The starting design was a 70-residue minibinder modelled against a predicted periplasmic or secreted lipoprotein from Pseudomonadota. Binding was never measured, and all structures and outcomes described here were computed.

Target sequence: MKTDKQLKQDVQDELESDPSIDSTRIGVEVADRIVTLSGHPPSYAEKLAIERAANRVAGVKALVVDMTVHLPDDDVRTDEDIAKAVRSVLHWTVGLHDDAVKVQVERGWITLSGKVDWAYQSHLAVRAISQMRSVTGVTDHITVQGTVGSDDIGGNIKRAIMRHAEREAKHIAIEVHDGTVRLSGKVGSFSERKAVRGAAWSARGVRAVVDDLVVE

Starting binder sequence: DEEFDELAEQIIYPLIDAYEDGDEKAIDNVLRGFLYLFRPEGMDALEELLKENMDEYEEMVERAREIANQ

Here is the predicted structure of the unmutated complex.
Amino acid sequence: MKTDKQLKQDVQDELESDPSIDSTRIGVEVADRIVTLSGHPPSYAEKLAIERAANRVAGVKALVVDMTVHLPDDDVRTDEDIAKAVRSVLHWTVGLHDDAVKVQVERGWITLSGKVDWAYQSHLAVRAISQMRSVTGVTDHITVQGTVGSDDIGGNIKRAIMRHAEREAKHIAIEVHDGTVRLSGKVGSFSERKAVRGAAWSARGVRAVVDDLVVE
Amino acid sequence: DEEFDELAEQIIYPLIDAYEDGDEKAIDNVLRGFLYLFRPEGMDALEELLKENMDEYEEMVERAREIANQ
């Protein structure tokens, strides 16, 4: 079991090894395996990279994020200009219609809301907007449409497994709760495991996939 | 990288389904969003993803290259 001192060093080392992060401006403190990150990253993209790097370190019990994005002067835009750019990215780059996703901007912070058919649509939108130089944060309130009263997500996943992984789904247990899909059972390879996970993501209304598959 | 692998996992089979359905708009939307996020190196990685997952990948690769050159 790592000490807090070892955990702090491991987090610092992980930040230093990531070329997208300027680790010299980020404070790391650890107490009872709770890691606190502090500082003023120059972009939301870098803030996210710092968070991901810290989460990769084994032994982190919880992560406290005390970072505020401070944009360089060259990156600052008015909220009206940011909103126009966001709508352009959603429409032309992600292909999401103005009626599907609504945009709110406040001091460079973007809030997205609306409904999409697949989780990848919200993930594309959020990630594309998160890379914009003038964005200070993103709140994702986009919902993936459910299957209430019309579709059987579990059945659709089984059919997608047969189409894409070219196997019978009988050795794979599929549990669906509020758009969260839990996969368990046995697969013959890591490649097959990836195919089964991908098939689950392809069903309309899937919001999250929990992978409990065993490779044998 | 990790961000690439996560998104690729989510898009590949909807993309294949759109191709099989002839849904040109859906194809373009997925390819454009993916290439935007992973520019400038994303085209090579996308080509590998398509080769690994589609038997008839050449048409999709040509379509992705057209989008990447815009």
């Amino acid at each position: 079991m790592k000490t807090d001192k070892q955990l702090k060093q491991d987090v610092q080392d992980e930040l230093e090894s990531d070329p997208s992060i300027d680790s010299t401006r980020i404070g790391v403190e650890v107490a009872d395996r709770i890691v606190t990150l502090s500082g003023h990253p120059p972009s939301y993209a870098e803030k996210l990279a710092i968070e991901r790097a810290a989460n990769r370190v084994a032994g982190v019990k919880a992560l406290v994020v005390d970072m505020t994005v401070h944009l360089p002067d060259d990156d600052v835009r008015t909220d009206e200009d940011i909103a126009k750019a966001v709508r352009s990215v959603l429409h032309w780059t992600v292909g999401l219609h103005d009626d599907a996703v609504k945009v709110q901007v406040e001091r460079g912070w973007i809030t997205l809301s609306g409904k999409v058919d697949w989780a990848y649509q919200s993930h594309l939108a959020v990630r594309a907007i998160s890379q914009m130089r003038s964005v200070t944060g993103v709140t994702d309130h986009i919902t993936v449409q459910g299957t209430v009263g019309s579709d059987d997500i579990g059945g659709n996943i089984k059919r997608a497994i047969m189409r894409h992984a070219e196997r019978e789904a009988k050795h794979i247990a599929i549990e669906v709760h509020d758009g969260t899909v839990r996969l368990s059972g046995k697969v013959g390879s890591f490649s097959e495991r990836k195919a089964v996970r991908g098939a689950a993501w392809s069903a309309r209304g899937v919001r999250a996939v929990v992978d409990d598959l065993v490779v044998e | 990288d990790e961000e690439f692998d996560e998104l690729a996992e989510q898009i590949i089979y909807p993309l294949i389904d759109a191709y099989e359905d002839g849904d040109e708009k859906a194809i373009d939307n997925v390819l454009r969003g993916f290439l935007y996020l992973f520019r400038p190196e994303g085209m090579d990685a996308l080509e590998e993803l398509l080769k690994e997952n589609m038997d008839e990948y050449e048409e999709m690769v040509e379509r992705a290259r057209e989008i990447a050159n815009q």

Two binder helices formed the interface. On the first, Leu7, Ile11 and Pro14 lay against target Leu124 and Tyr120, Tyr13 rested by target His164 and Gly198, and Glu6, Glu9 and Asp17 paired with target Arg127, Arg197 and Arg163, respectively. The second helix ran past target Trp92, Thr93 and Gly95 and set its Tyr36 and Leu37 against target Ala128. Each variant was made from the best design so far, the incumbent.

Predicted binding after D17N, N29D and D55E was worse than that of the starting design. Binder Asn17 exchanged the salt bridge to target Arg163 for hydrogen bonds, Asp29 drew away from target Gly95, and position 55 remained outside the interface. Either contact change could have contributed.

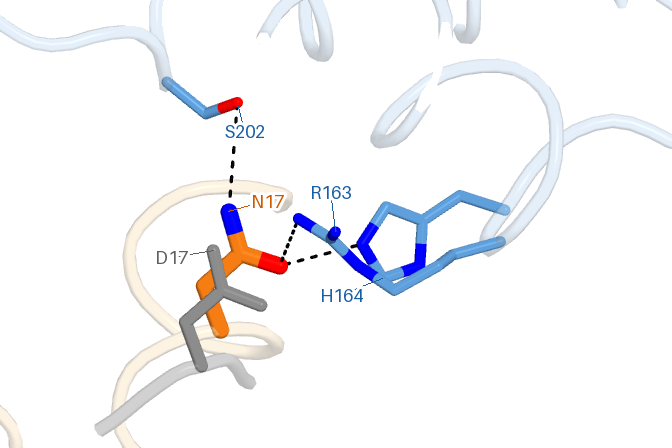
D17N is shown with the old side chain in gray, the new one in orange, and target Arg163, His164 and Ser202 in blue. Here and below, any dashes link polar atoms that lie close in one sampled model; only those that persist from model to model count as bonds in the text.

As a result of D17L, N29W and G33Q, much predicted affinity was lost. The binder could no longer be placed reliably. Leucine cannot form the salt bridge to target Arg163, and glutamine may have crowded the spot where binder Gly33 shared a backbone hydrogen bond with target Thr93.

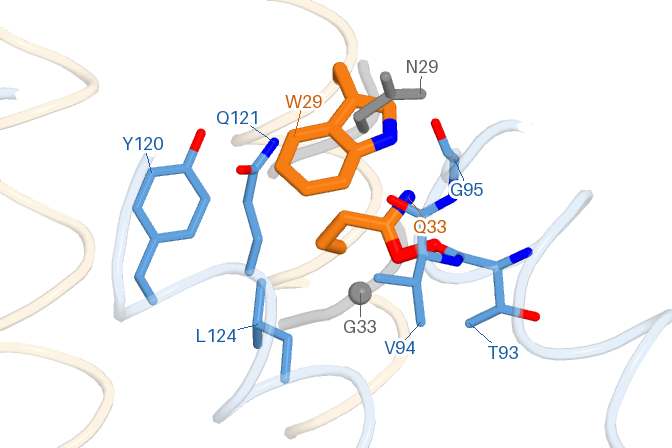
N29W and G33Q are shown near target Thr93, Gly95 and Tyr120.

With L7S, I16L and R32I, modelled binding suffered severely, and no dependable pose emerged. The original side chains had touched target Leu124, His164 and Thr93, respectively. A small, polar serine plausibly gave up hydrophobic packing, although its effect was not isolated.

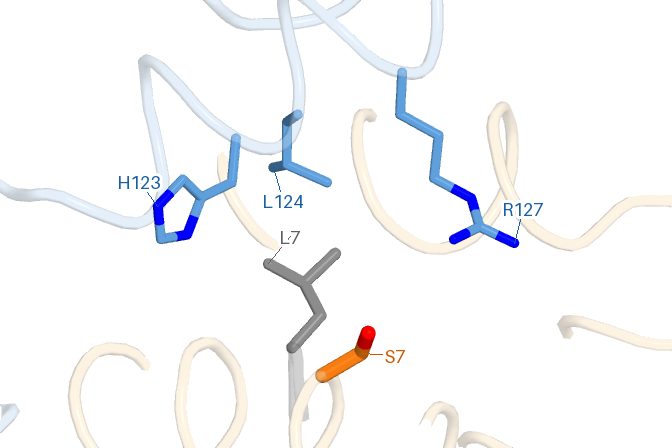
L7S is shown beside target His123, Leu124 and Arg127.

When the binder took on E3S, D17H and N29W, its engagement was predicted to be greatly impaired. The mutations removed acidic side chains beside target Arg127 and Arg163 and added bulk beside target Gly95. The resulting pose was too uncertain to distinguish these possible causes.

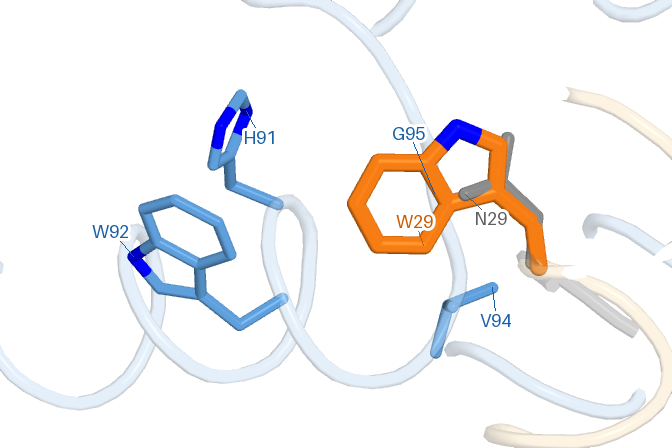
N29W is shown with target Trp92, Val94 and Gly95.

On making E3Y, N29L and L37Q, computed binding went down sharply, leaving no credible placement. Binder Leu37 had nestled among target Leu124, Arg127 and Ala128, where a polar amide might fit poorly, but the other two mutations also altered contacting residues.

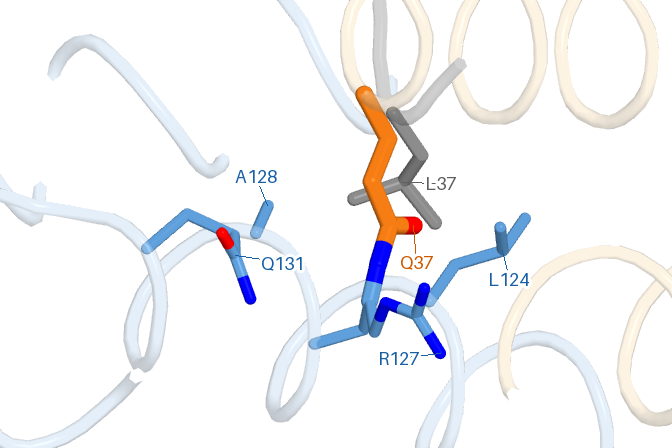
L37Q is shown among target Leu124, Arg127, Ala128 and Gln131.

Predicted binding after P14A, D17N and V30A was better than that of the starting design, and all three mutations were carried forward. Binder Ala14 still touched target Tyr120, while the backbone of binder Ala30 now hydrogen-bonded to it. Binder Asn17 formed hydrogen bonds with target Arg163 and Ser202. Smaller side chains may have accommodated the tyrosine better; D17N had also appeared in a losing variant and could not be credited alone.

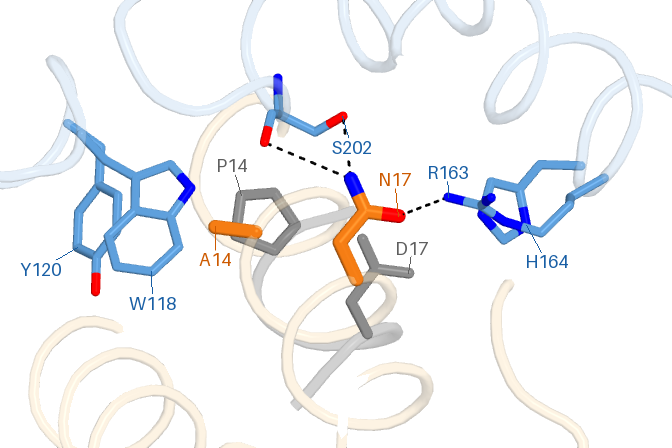
D17N and P14A are shown with target Tyr120, Arg163 and Ser202.

As a result of L7E, E20D and N29D, predicted affinity was lost relative to the new incumbent. Binder position 7 traded packing against target His123, Leu124 and Arg127 for a salt bridge to that arginine, perhaps a poor exchange. Binder Asp20 retained the pairing with target Arg163, whereas Asp29 again only grazed target Gly95.

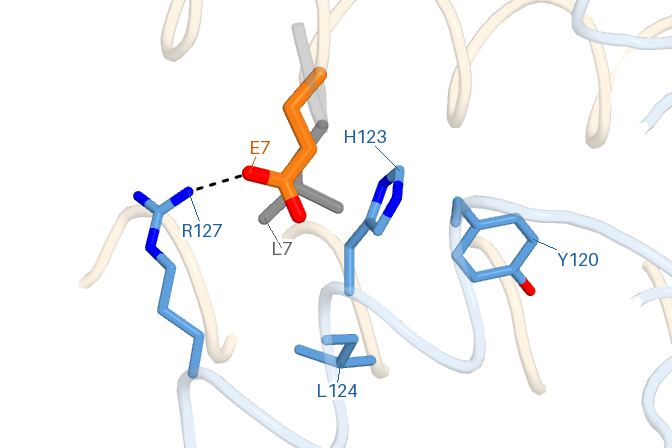
L7E is shown beside target His123, Leu124 and Arg127.

With Q10Y, N29V and Q70Y, modelled binding suffered. Binder Tyr10 lay against target Gly198 and Trp201 but lacked the glutamine's hydrogen bond to target His123. Binder Val29 touched target Gln121 instead of Gly95, and binder Tyr70 found no lasting partner. The new packing apparently did not repay the lost contacts.

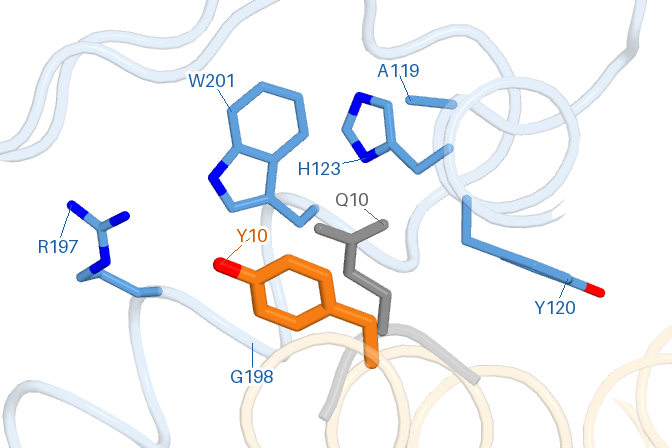
Q10Y is shown with target His123, Gly198 and Trp201.

When the binder took on E3D, A26L and A30W, its expected engagement was severely impaired, and its position became uncertain. Binder Ala26 and Ala30 had sat against target Trp118 and Tyr120, probably with little room for larger groups. Shortening binder Glu3 may also have strained its salt bridges to target Arg52 and Arg127.

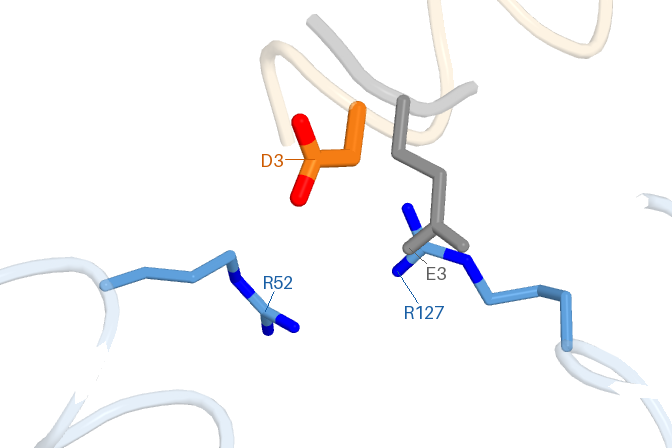
E3D is shown near target Arg52 and Arg127.

On making L7W, D23Y and R32Q, computed binding went down steeply, with no trustworthy pose. Tryptophan may have been too large for the site of binder Leu7. The variant also removed the charge pairing binder Asp23 with target Arg204, and the arginine that had rested on target Trp92.

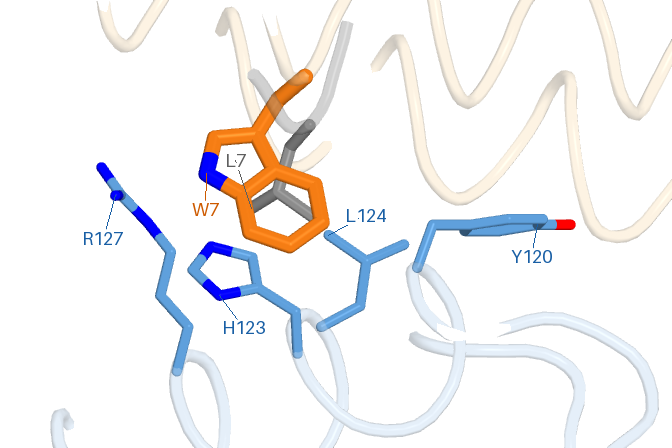
L7W is shown among target Tyr120, His123, Leu124 and Arg127.

Predicted binding after Y13G, I16Q and K25E was better than that of the incumbent, which this variant replaced. Binder Gly13 surrendered most of the tyrosine's contacts around target Gly198, while binder Gln16 stayed against target His164. Binder Glu25 hydrogen-bonded to target His97, where lysine had lacked a steady partner. Elsewhere, binder Glu9 regained its salt bridge to target Arg197, and binder Gln10 reached the backbone of target Tyr120. Removing the ring may have let the helix settle, although no mutation was tested alone.

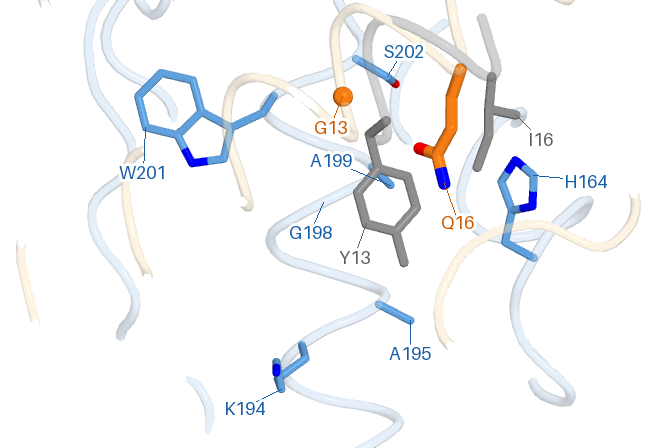
Y13G and I16Q are shown with target His164, Gly198, Trp201 and Ser202.

As a result of A14I, Q16T and N29F, predicted affinity was lost. Binder Ile14 added contact with target Ser202, but Thr16 scarcely reached target His164. Binder Phe29 gained contacts with target His97 and Tyr120 while forfeiting the hydrogen bond to the backbone of target Gly95. These mixed changes did not clearly explain the decline.

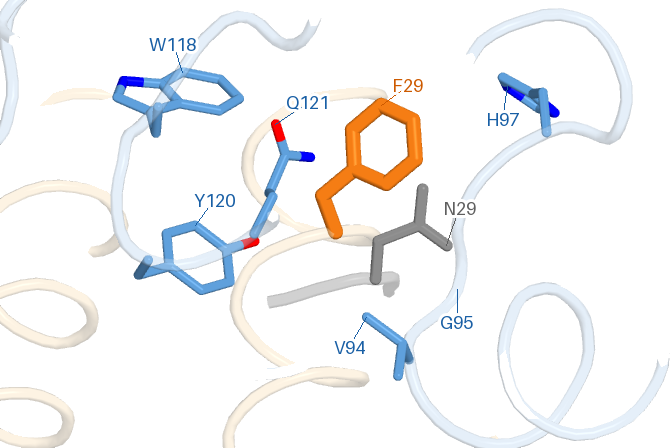
N29F is shown near target Gly95, His97 and Tyr120.

With E20G, D23Y and E25F, modelled binding suffered greatly. The binder lost salt bridges to target Arg163 and Arg204 and the hydrogen bond to target His97, and the new rings made only glancing contact. The acidic residues therefore seemed valuable as a group.

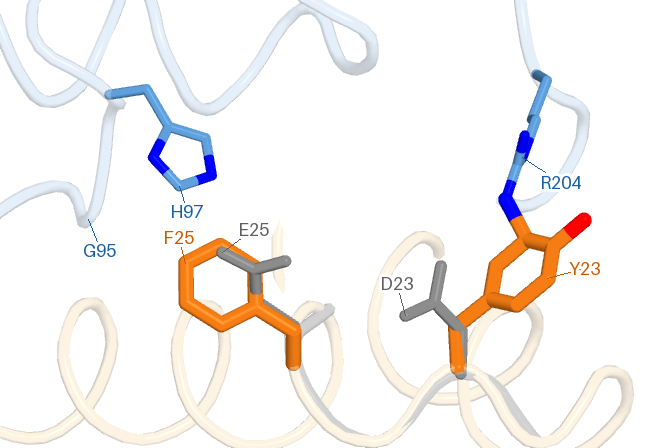
D23Y and E25F are shown with target Gly95, His97 and Arg204.

When the binder took on F4Y, E6L and N17R, its engagement was predicted to be roughly preserved, and the incumbent was kept. Binder Tyr4 remained peripheral, and Leu6 settled against target Trp201. Binder Arg17 kept contact with target Trp118 but lost the hydrogen bond to target Ser202 and brought positive charge near target Arg204. Gains and costs may have cancelled.

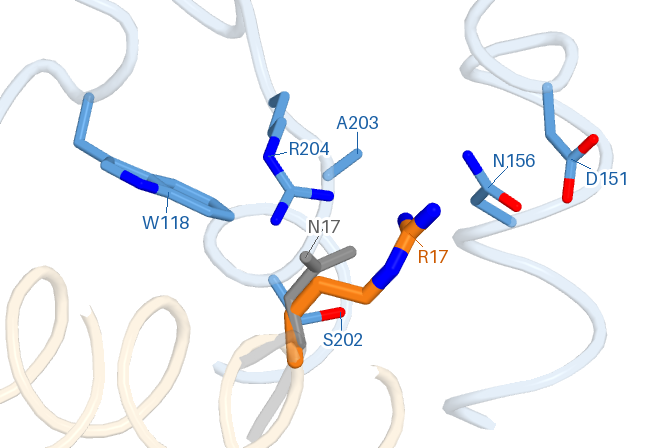
N17R is shown beside target Trp118, Ser202 and Arg204.

On making D1Q, G13R and N17E, computed binding went down sharply. The pose shifted, with binder Arg13 against target Ser202 and binder Gln1 and Glu17 lacking stable contacts. Salt bridges from binder Asp1, Glu3 and Glu9 to target Arg127 and Arg197 disappeared. A long cation may have been ill suited to this arginine-rich surface, though it was only one of three changes.

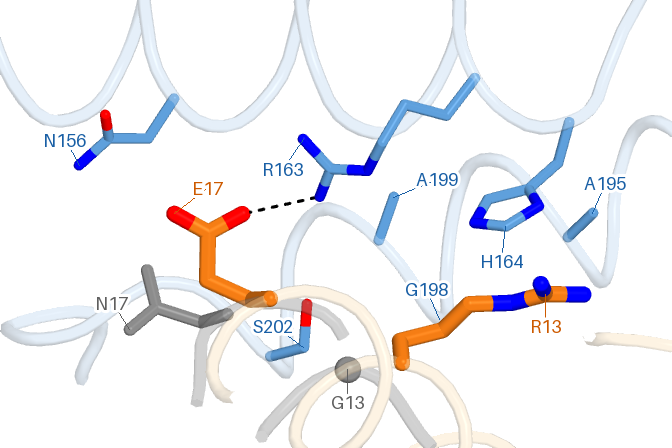
G13R and N17E are shown with target Arg163, His164, Gly198 and Ser202.

Predicted binding after E3H, Q16N and E20K was on par with that of the incumbent, which was retained. Binder His3 rested on target Arg52 in place of the former salt bridges, and Asn16 left target His164. Binder Lys20 faced the like charge of target Arg163, and binder Asp23 lost its pairing with target Arg204. The contacts did not explain this tolerance.

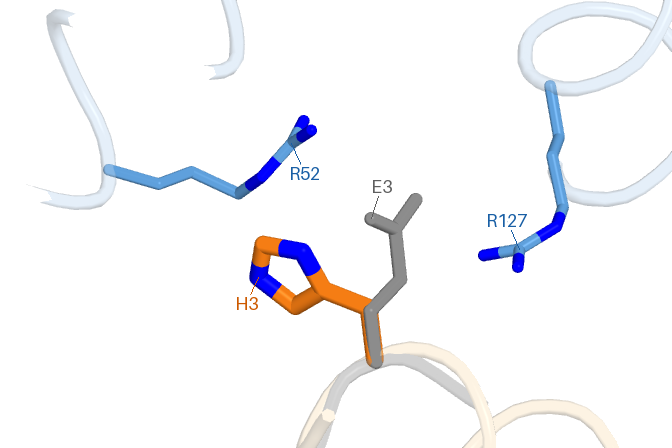
E3H is shown near target Arg52 and Arg127.

The best design overall carried P14A, D17N and V30A together with Y13G, I16Q and K25E. It was predicted to bind far better than the starting design, with a confidently modelled interface.

Final binder sequence: DEEFDELAEQIIGALQNAYEDGDEEAIDNALRGFLYLFRPEGMDALEELLKENMDEYEEMVERAREIANQ

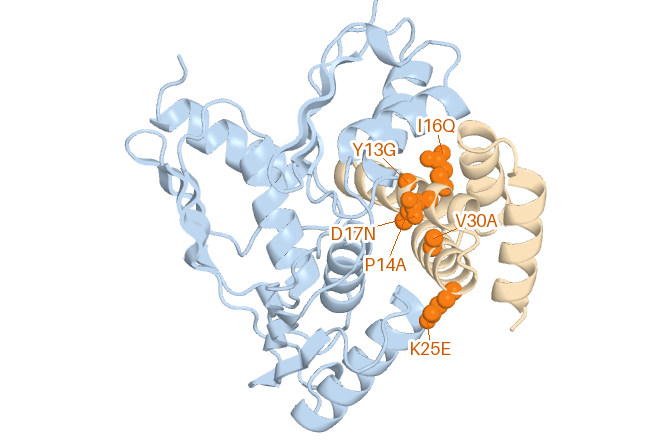
The final complex is shown with the target in pale blue, the binder in pale orange and the mutated side chains as orange spheres.

Although every inference rested on grouped mutations, the predictions favored a close fit around target Tyr120 and the helix bearing Leu124 and Arg127. On the binder, this meant hydrophobic Leu7, Ile11, Tyr36 and Leu37, with small residues at positions 13, 14 and 30. They also favored amides at binder positions 10, 17 and 29, hydrogen-bonding to target His123, Ser202 and Gly95, although arginine at 17 was tolerated in one combination. Acidic residues at binder positions 1, 3, 9, 20, 23 and 25 complemented the target's arginines and His97, but several of their salt bridges appeared dispensable. The predictions disfavored every variant that replaced binder Leu7 or Asn29, as well as those that put bulk at position 30 or 33, made position 37 polar, or removed the acids at 20, 23 and 25 together.